# Remodelling a helical minibinder against TsaE

The target is TsaE, a bacterial protein involved in making the tRNA modification threonylcarbamoyladenosine.

Target sequence: MKEIKTFTSCRPEETEEFAVELAKLFKPGDVVLLNGDLGSGKTFLVKAICKIWQNLDEPSSPTFTLINHYQGRVPVNHFDFYRLTCVAELDQLGWEEWINNISVTFIEWPRLIEEQLDSFYKLTIEMKGNCRYFTLLRSEKKQ

Starting binder, 72 residues: QKKKKEENFKIFFRLVFKVQLKLYKPYVRIYKKVRKKYGDSEEGYEILVYYYRFFRAIFEFLVSILKKIFLN

Computed backbone of the complex, before any changes:
């Protein structure tokens, strides 16, 4: 994994500023893994990015649907794998068929899927006090 | 803890995901055709909005049926 960018946010407005930078960086076809504890701001960040891309519906946690699809100027697929317990459950979903070159894909709780992906961003959110520390990594191709 | 209820929830979520995928594939085909013909135009975008809402309505209807079967 190669570090691309770090950002510190101590207020929601600062997280929205970071979302502007991410919206310029992420392109259709990109897969973005969101790594952080409950309450770290994963869904908030997806909402902020989708607002910039003028998505028609406000994102909500897809915990019960496993995925939500949002139409906008940049279409978004938004997975939440919190409820999955093993790789066998993941393998039975057919999740690969959602990965294409027209949407940006955000994956919350990506532990089970990360090893199956070749090309992705990984965004880690660490909370300290009132602040959130974002670290954006890029996958490296194994040779 | 009711293991049969847990199994029904797992089946429900798997089916919802599969239904969503089956509706997503034709939407992607339409998306690509509209983008090829209309580019980034407002007319093209309005067509995409129409089809997005059409497939979403079908999805929500099918999920409501699946909820009655597996969650009641």
């Amino acid at each position: 994994m190669k570090e691309i960018k770090t950002f510190t946010s101590c207020r929601p407005e600062e997280t929205e500023e970071f979302a502007v930078e991410l919206a310029k960086l992420f392109k259709p076809g990109d897969v973005v893994l969101l790594n952080g504890d409950l309450g770290s701001g994963k869904t908030f960040l997806v909402k902020a990015i989708c607002k910039i891309w003028q998505n028609l519906d406000e994102p909500s946690s897809p915990t019960f649907t496993l995925i939500n699809h949002y139409q906008g100027r940049v279409p978004v697929n938004h997975f939440d794998f919190y409820r999955l317990t093993c790789v066998a459950e993941l393998d039975q979903l057919g999740w690969e068929e959602w990965i294409n070159n027209i949407s940006v894909t955000f994956i919350e709780w990506p532990r089970l899927i990360e090893e199956q992906l070749d090309s992705f961003y990984k965004l880690t959110i660490e909370m300290k006090g009132n602040c959130r520390y974002f670290t954006l990594l890029r996958s490296e191709k194994k040779q | 803890q009711k293991k049969k209820k847990e199994e029904n929830f797992k089946i429900f979520f798997r089916l919802v995901f599969k239904v969503q995928l089956k509706l997503y594939k034709p939407y992607v085909r339409i998306y690509k055709k509209v983008r090829k013909k209309y580019g980034d135009s407002e007319e093209g975008y309005e067509i995409l909005v129409y089809y997005y809402r059409f497939f979403r309505a079908i999805f929500e209807f099918l999920v409501s049926i699946l909820k009655k079967i597996f969650l009641n």

The site spans strands, loops and helices. On TsaE, Leu66, Ile67, Phe79, Leu93 and Trp98 form a hydrophobic patch, His69 and Gln71 offer a more polar strand surface, and Asp57, Arg73, Arg83 and Glu97 supply charges. The binder's first helix covers the patch, while its second meets the target's Leu56 and Arg73 loops.

All structures and effects on binding described here come from computation, not experiment. Each design is made from the best so far, the parent, and compared with it. Below, target residues are identified as such; the rest are the binder's.

1. Following Val63→Glu, predicted binding is essentially unaltered. The valine, in the second helix, has no steady target contact, and glutamate only grazes target Thr65, so there seems little to gain or lose. The starting design remains the parent.

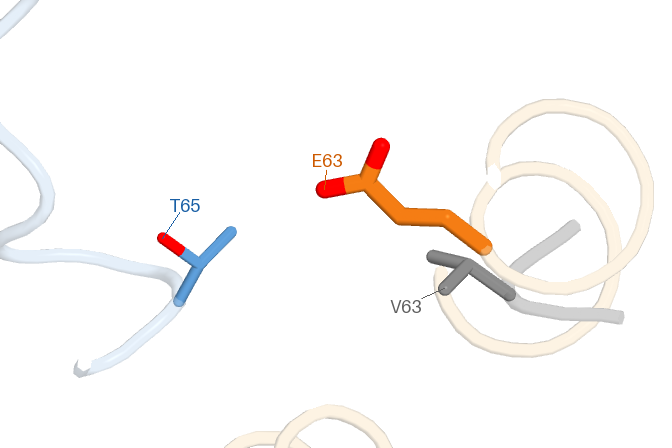
Val63→Glu beside target Thr65, with the old side chain gray, the new one orange and the target residue blue. The close-ups each come from a single predicted structure, whose polar contacts are dashed; the text counts only contacts that most of the models share.

2. For Leu21→Phe/Lys32→Leu/Tyr45→Leu, the computed call is far worse. In the parent, Leu21 lies against target Glu97 and Trp98, Lys32 against target Ile102, and Tyr45 against target Gly72 and Arg73. The variant cannot be placed reliably. Reshaping contacts on both helices may spoil the fit, but no single substitution can be blamed.

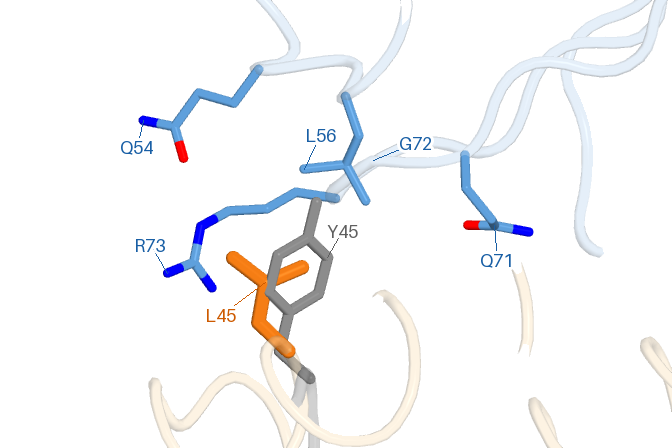
Tyr45→Leu near target Leu56, Gly72 and Arg73.

3. The modelled grip of the Phe13→Glu/Lys25→Gly/Tyr52→Phe variant loosens sharply. No dependable pose emerges. The substitutions remove a ring resting on target Phe64 and Arg83, a salt bridge to target Glu97, and the hydroxyl of a tyrosine that hydrogen-bonds to target Asp57 and the His69 backbone. Glycine may also destabilize the first helix.

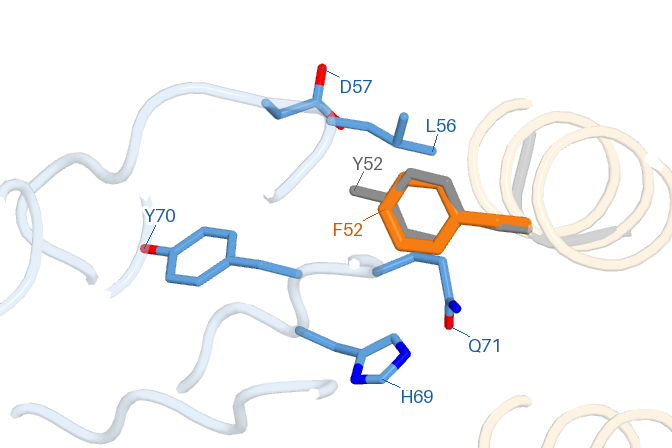
Tyr52→Phe laid onto the parent's pose, near target Asp57, His69 and Gln71.

4. Phe13→Arg is predicted to outperform the parent. This first-helix position trades packing against target Phe64 and Arg83 for contact with target Leu66, while neighbouring Phe12 takes up target Phe64. Arginine's long aliphatic stem can serve as a packing surface, and the rearrangement apparently outweighs the nearby positive charge of target Arg83. This design becomes the parent.

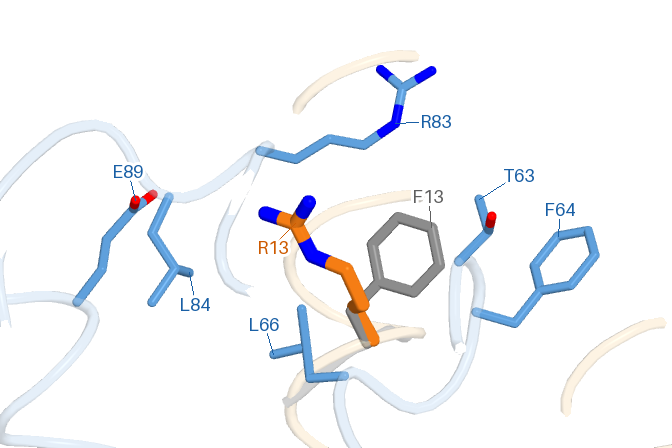
Phe13→Arg among target Phe64, Leu66 and Arg83.

5. Following Phe17→Tyr/Glu42→His/Leu48→Met, predicted binding is reduced. Phe17 sits in the hydrophobic patch; tyrosine adds hydrogen bonds to the target's Trp98 and Leu93 backbone but loses its Phe79 and Trp95. His42 gives up the salt bridge to target Arg73, and Met48, like leucine, only brushes target Gln71. The new bonds seem not to repay the losses.

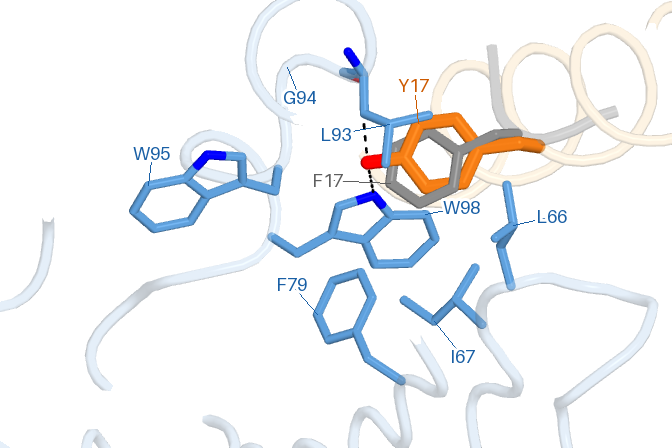
Phe17→Tyr among target Phe79, Leu93, Trp95 and Trp98.

6. For Tyr45→Phe, the computed call is no real difference. Either ring lies against target Gly72 and Arg73, suggesting that the hydroxyl adds little in this parent. Tyr45 stays.

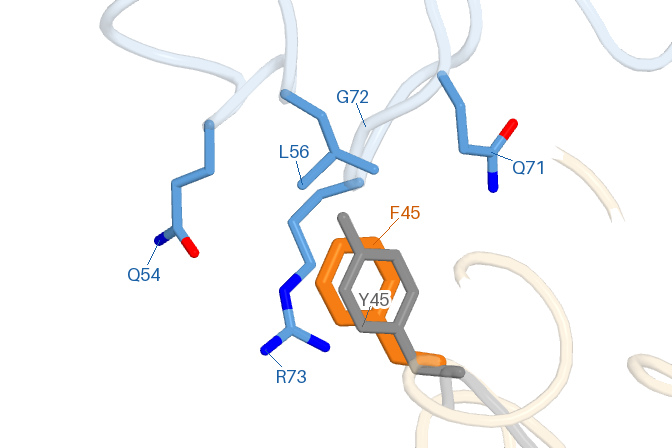
Tyr45→Phe beside target Gly72 and Arg73.

7. The modelled grip of the Gln20→Trp variant loosens. Glutamine reaches from the first helix to hydrogen-bond with the backbone of target Ile67. Tryptophan forfeits that bond, although it keeps contact with target Trp98 and adds target His69. Elsewhere Arg13 gains packing against target Arg83, but Tyr52 loses packing against target Asp57 and Tyr70. Bulk appears a poor replacement for a well-placed amide.

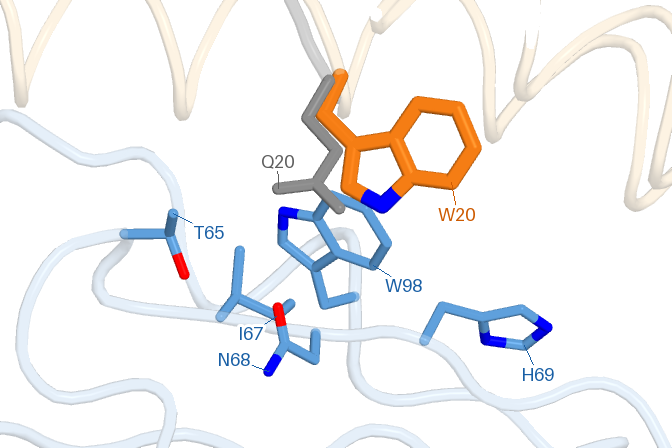
Gln20→Trp near target Ile67, His69 and Trp98.

8. Lys10→Arg is predicted to roughly match the parent. Lysine only skims target Glu89, and arginine finds no lasting partner, though Arg13 gains contact with target Arg83. The swap preserves charge at the edge of the interface and is not kept.

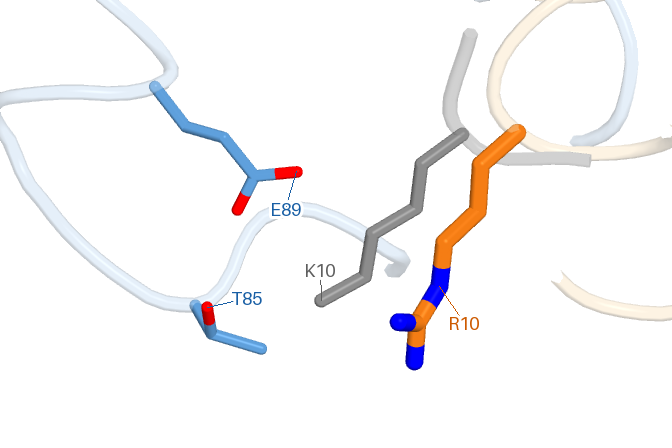
Lys10→Arg near target Thr85 and Glu89.

9. Following Leu48→Val, predicted binding is enhanced. Leucine scarcely meets target Gln71, whereas the shorter valine settles against it, as does Tyr27 from the other helix. A compact side chain may let both helices seat more closely around this glutamine. Val48 joins Arg13 in the parent.

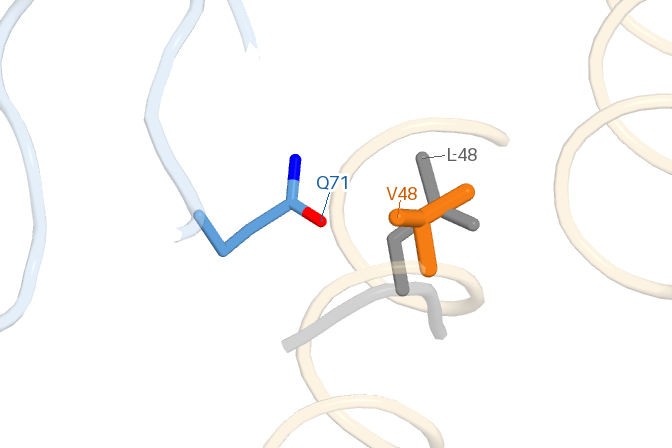
Leu48→Val beside target Gln71.

10. For Val48→Gln/Arg53→Lys/Arg56→His, the computed call is far worse. Along the second helix, Gln48 hardly reaches target Gln71, Lys53 loses a glancing contact with target Leu56, and His56 loses both packing and the salt bridge with target Asp57. Tyr27 and Tyr52 also lose packing against target Gln71 and Tyr70, respectively. Undoing the fit around Val48 plausibly contributes, but the effects cannot be separated.

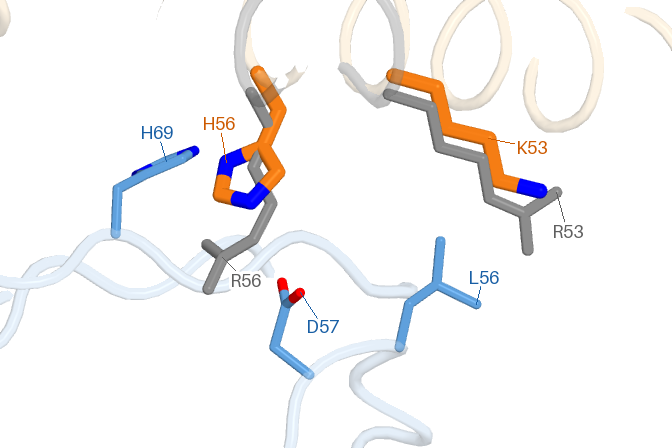
Arg53→Lys/Arg56→His near target Leu56, Asp57 and His69.

11. The modelled grip of the Phe9→Tyr/Phe17→Val/Tyr45→Arg variant loosens greatly, and its placement is uncertain. In the parent, Phe9 touches target Phe64, Phe17 covers the hydrophobic patch, and Tyr45 rests on target Gly72 and Arg73. Valine probably underfills the patch, and Arg45 would face a like charge; either could matter.

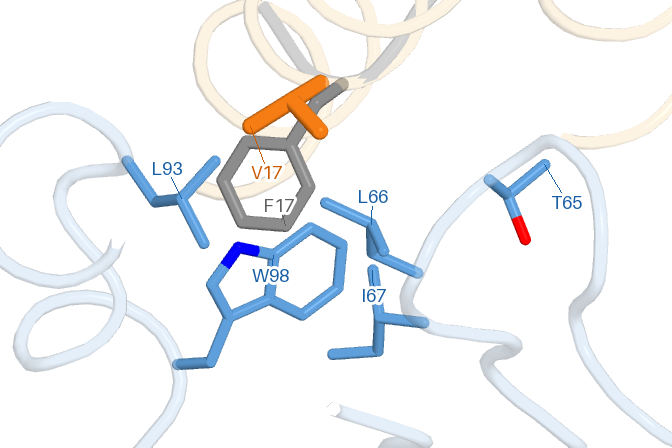
Phe17→Val laid onto the parent's pose, among target Leu66, Ile67, Leu93 and Trp98.

12. Phe9→Tyr/Lys18→Tyr/Tyr52→Glu is predicted to underperform the parent by a wide margin, with no trustworthy pose. Besides altering the ring against target Phe64, it replaces a lysine bonded to the backbone of target Gln92 and a tyrosine spread across target Leu56, His69, Tyr70 and Gln71. Glu52 would also bring negative charge near target Asp57, a likely liability.

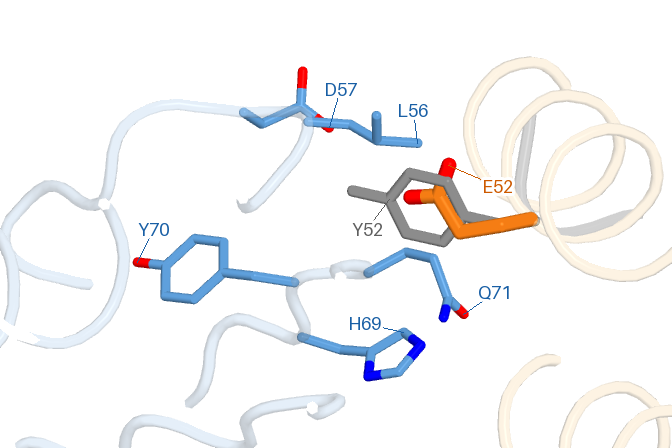
Tyr52→Glu laid onto the parent's pose, near target Leu56, Asp57 and His69.

13. Following Tyr27→Asn/Tyr45→Gln/Val49→Thr, predicted binding is greatly reduced. The parent's three side chains cover the target's His69 and Gln71, its Gly72 and Arg73, and its Leu56, respectively. The variant has no reliable pose, but exchanging two rings and a valine for polar groups presumably removes too much packing surface.

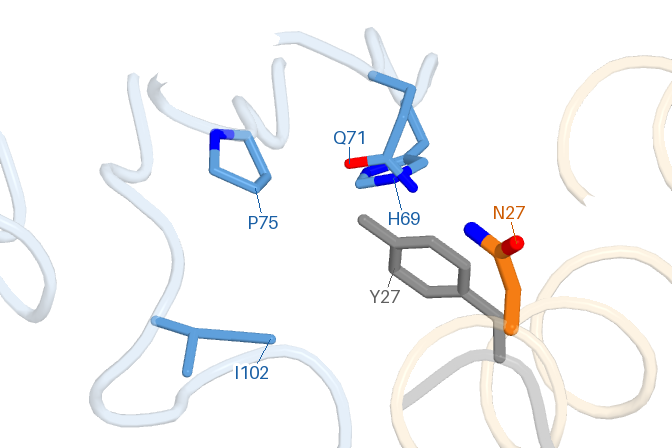
Tyr27→Asn near target His69, Gln71 and Pro75.

14. For Tyr45→Phe, now alongside Val48, the computed call is worse. The ring still meets target Gly72 and Arg73, so local contacts do not explain the result. The losses lie elsewhere, in the packing of Tyr27 against target Gln71 and of Arg56 against target Asp57. A substitution that is neutral in one parent can be costly in another.

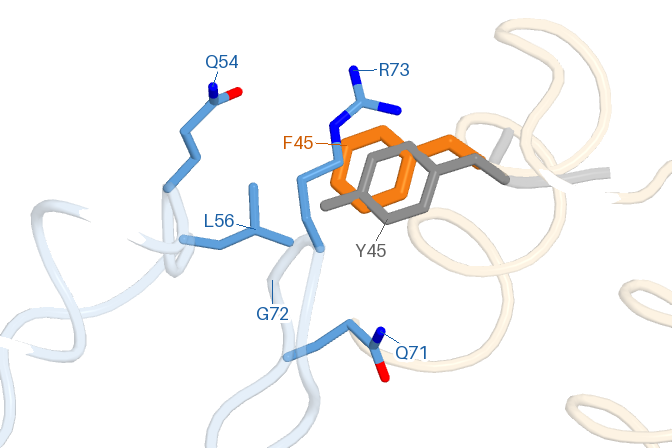
Tyr45→Phe with target Gln71, Gly72 and Arg73.

15. The modelled grip of the Phe9→Glu/Tyr45→Phe/Phe55→Tyr variant tightens. Phe55, in the second helix, has no steady partner, but tyrosine both lies against target His69 and hydrogen-bonds to it. Phe45 keeps the loop contacts, and Arg13 gains packing against target Arg83. In exchange, position 9 leaves target Phe64 and Arg56 releases target Asp57. Tyr55 is an attractive explanation, though no design isolates it. All three substitutions pass into the parent.

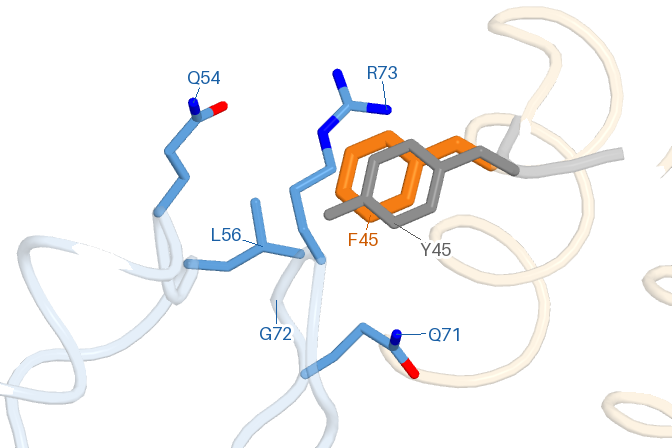
Tyr45→Phe near target Leu56, Gly72 and Arg73.

16. Tyr27→His is predicted to underperform the parent. Histidine preserves the hydrogen bond to target Gln71 but loses the packing against target His69 and Gln71. Tyr55 also lets go of target His69, although Arg56 regains its salt bridge. The larger ring at position 27 may support Tyr55 as well as making its own contacts.

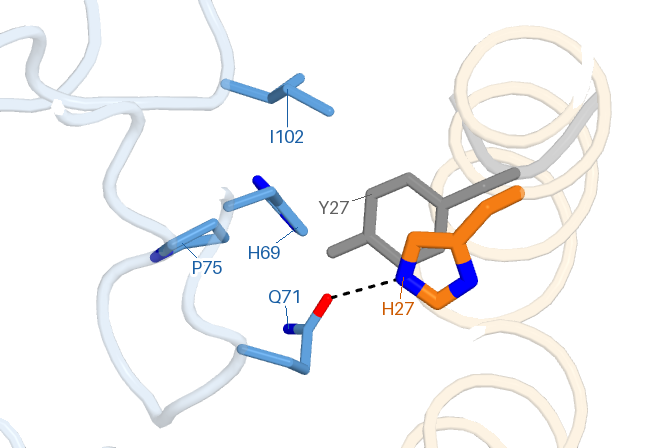
Tyr27→His beside target His69 and Gln71.

17. Following Lys10→Ala/Gln20→Leu/Val28→Phe, predicted binding is sharply reduced. Ala10 loses the salt bridge that lysine makes with target Glu89 in this parent. Leu20 touches target Ile67 but cannot bond to its backbone. Phe28 extends beyond target Ile102 to target His69 and Trp98, perhaps crowding its neighbours: Tyr24 loses hydrogen bonds to target Asn77 and Asn100, and Tyr27 leaves target His69. The added packing and a new bond from Arg56 to the target's His69 backbone apparently fail to compensate.

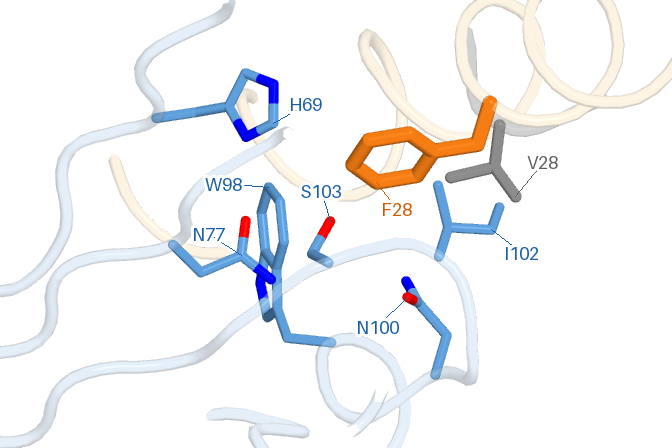
Val28→Phe among target His69, Asn77, Trp98 and Ile102.

The best overall is design 15, predicted to bind far better than the start. It carries Phe9→Glu/Phe13→Arg/Tyr45→Phe/Leu48→Val/Phe55→Tyr, and its interface is modelled with confidence.

Final binder: QKKKKEENEKIFRRLVFKVQLKLYKPYVRIYKKVRKKYGDSEEGFEIVVYYYRFYRAIFEFLVSILKKIFLN

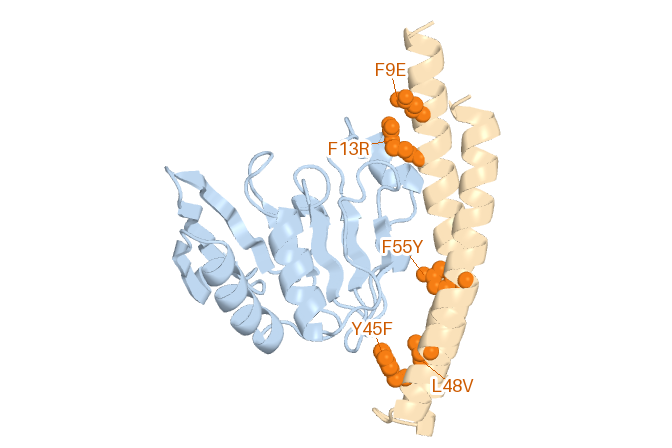
The final complex, with TsaE pale blue, the binder pale orange and side chains that differ from the start as orange spheres.

On the first helix, the predictions favor a large nonpolar ring at position 17 for the hydrophobic patch, flanked by arginine at 13 and leucine at 21. They favor glutamine at 20 to bond with the target's Ile67 backbone, and tyrosine at 27 to cover target His69 and Gln71. The best model also retains the hydrogen bonds of Tyr24 and the salt bridges of Lys10, Lys25 and Glu42, though their individual worth is unresolved.

On the second helix, they favor an aromatic ring at 45 against the target's Arg73 loop, compact valine at 48 beside target Gln71, and tyrosines at 52 and 55 that combine packing with hydrogen bonding around target His69. They disfavor trading polar bonds for bulk, and replacing the rings at 17, 27, 45 or 52 with small or charged side chains, although much of that evidence comes from combined substitutions.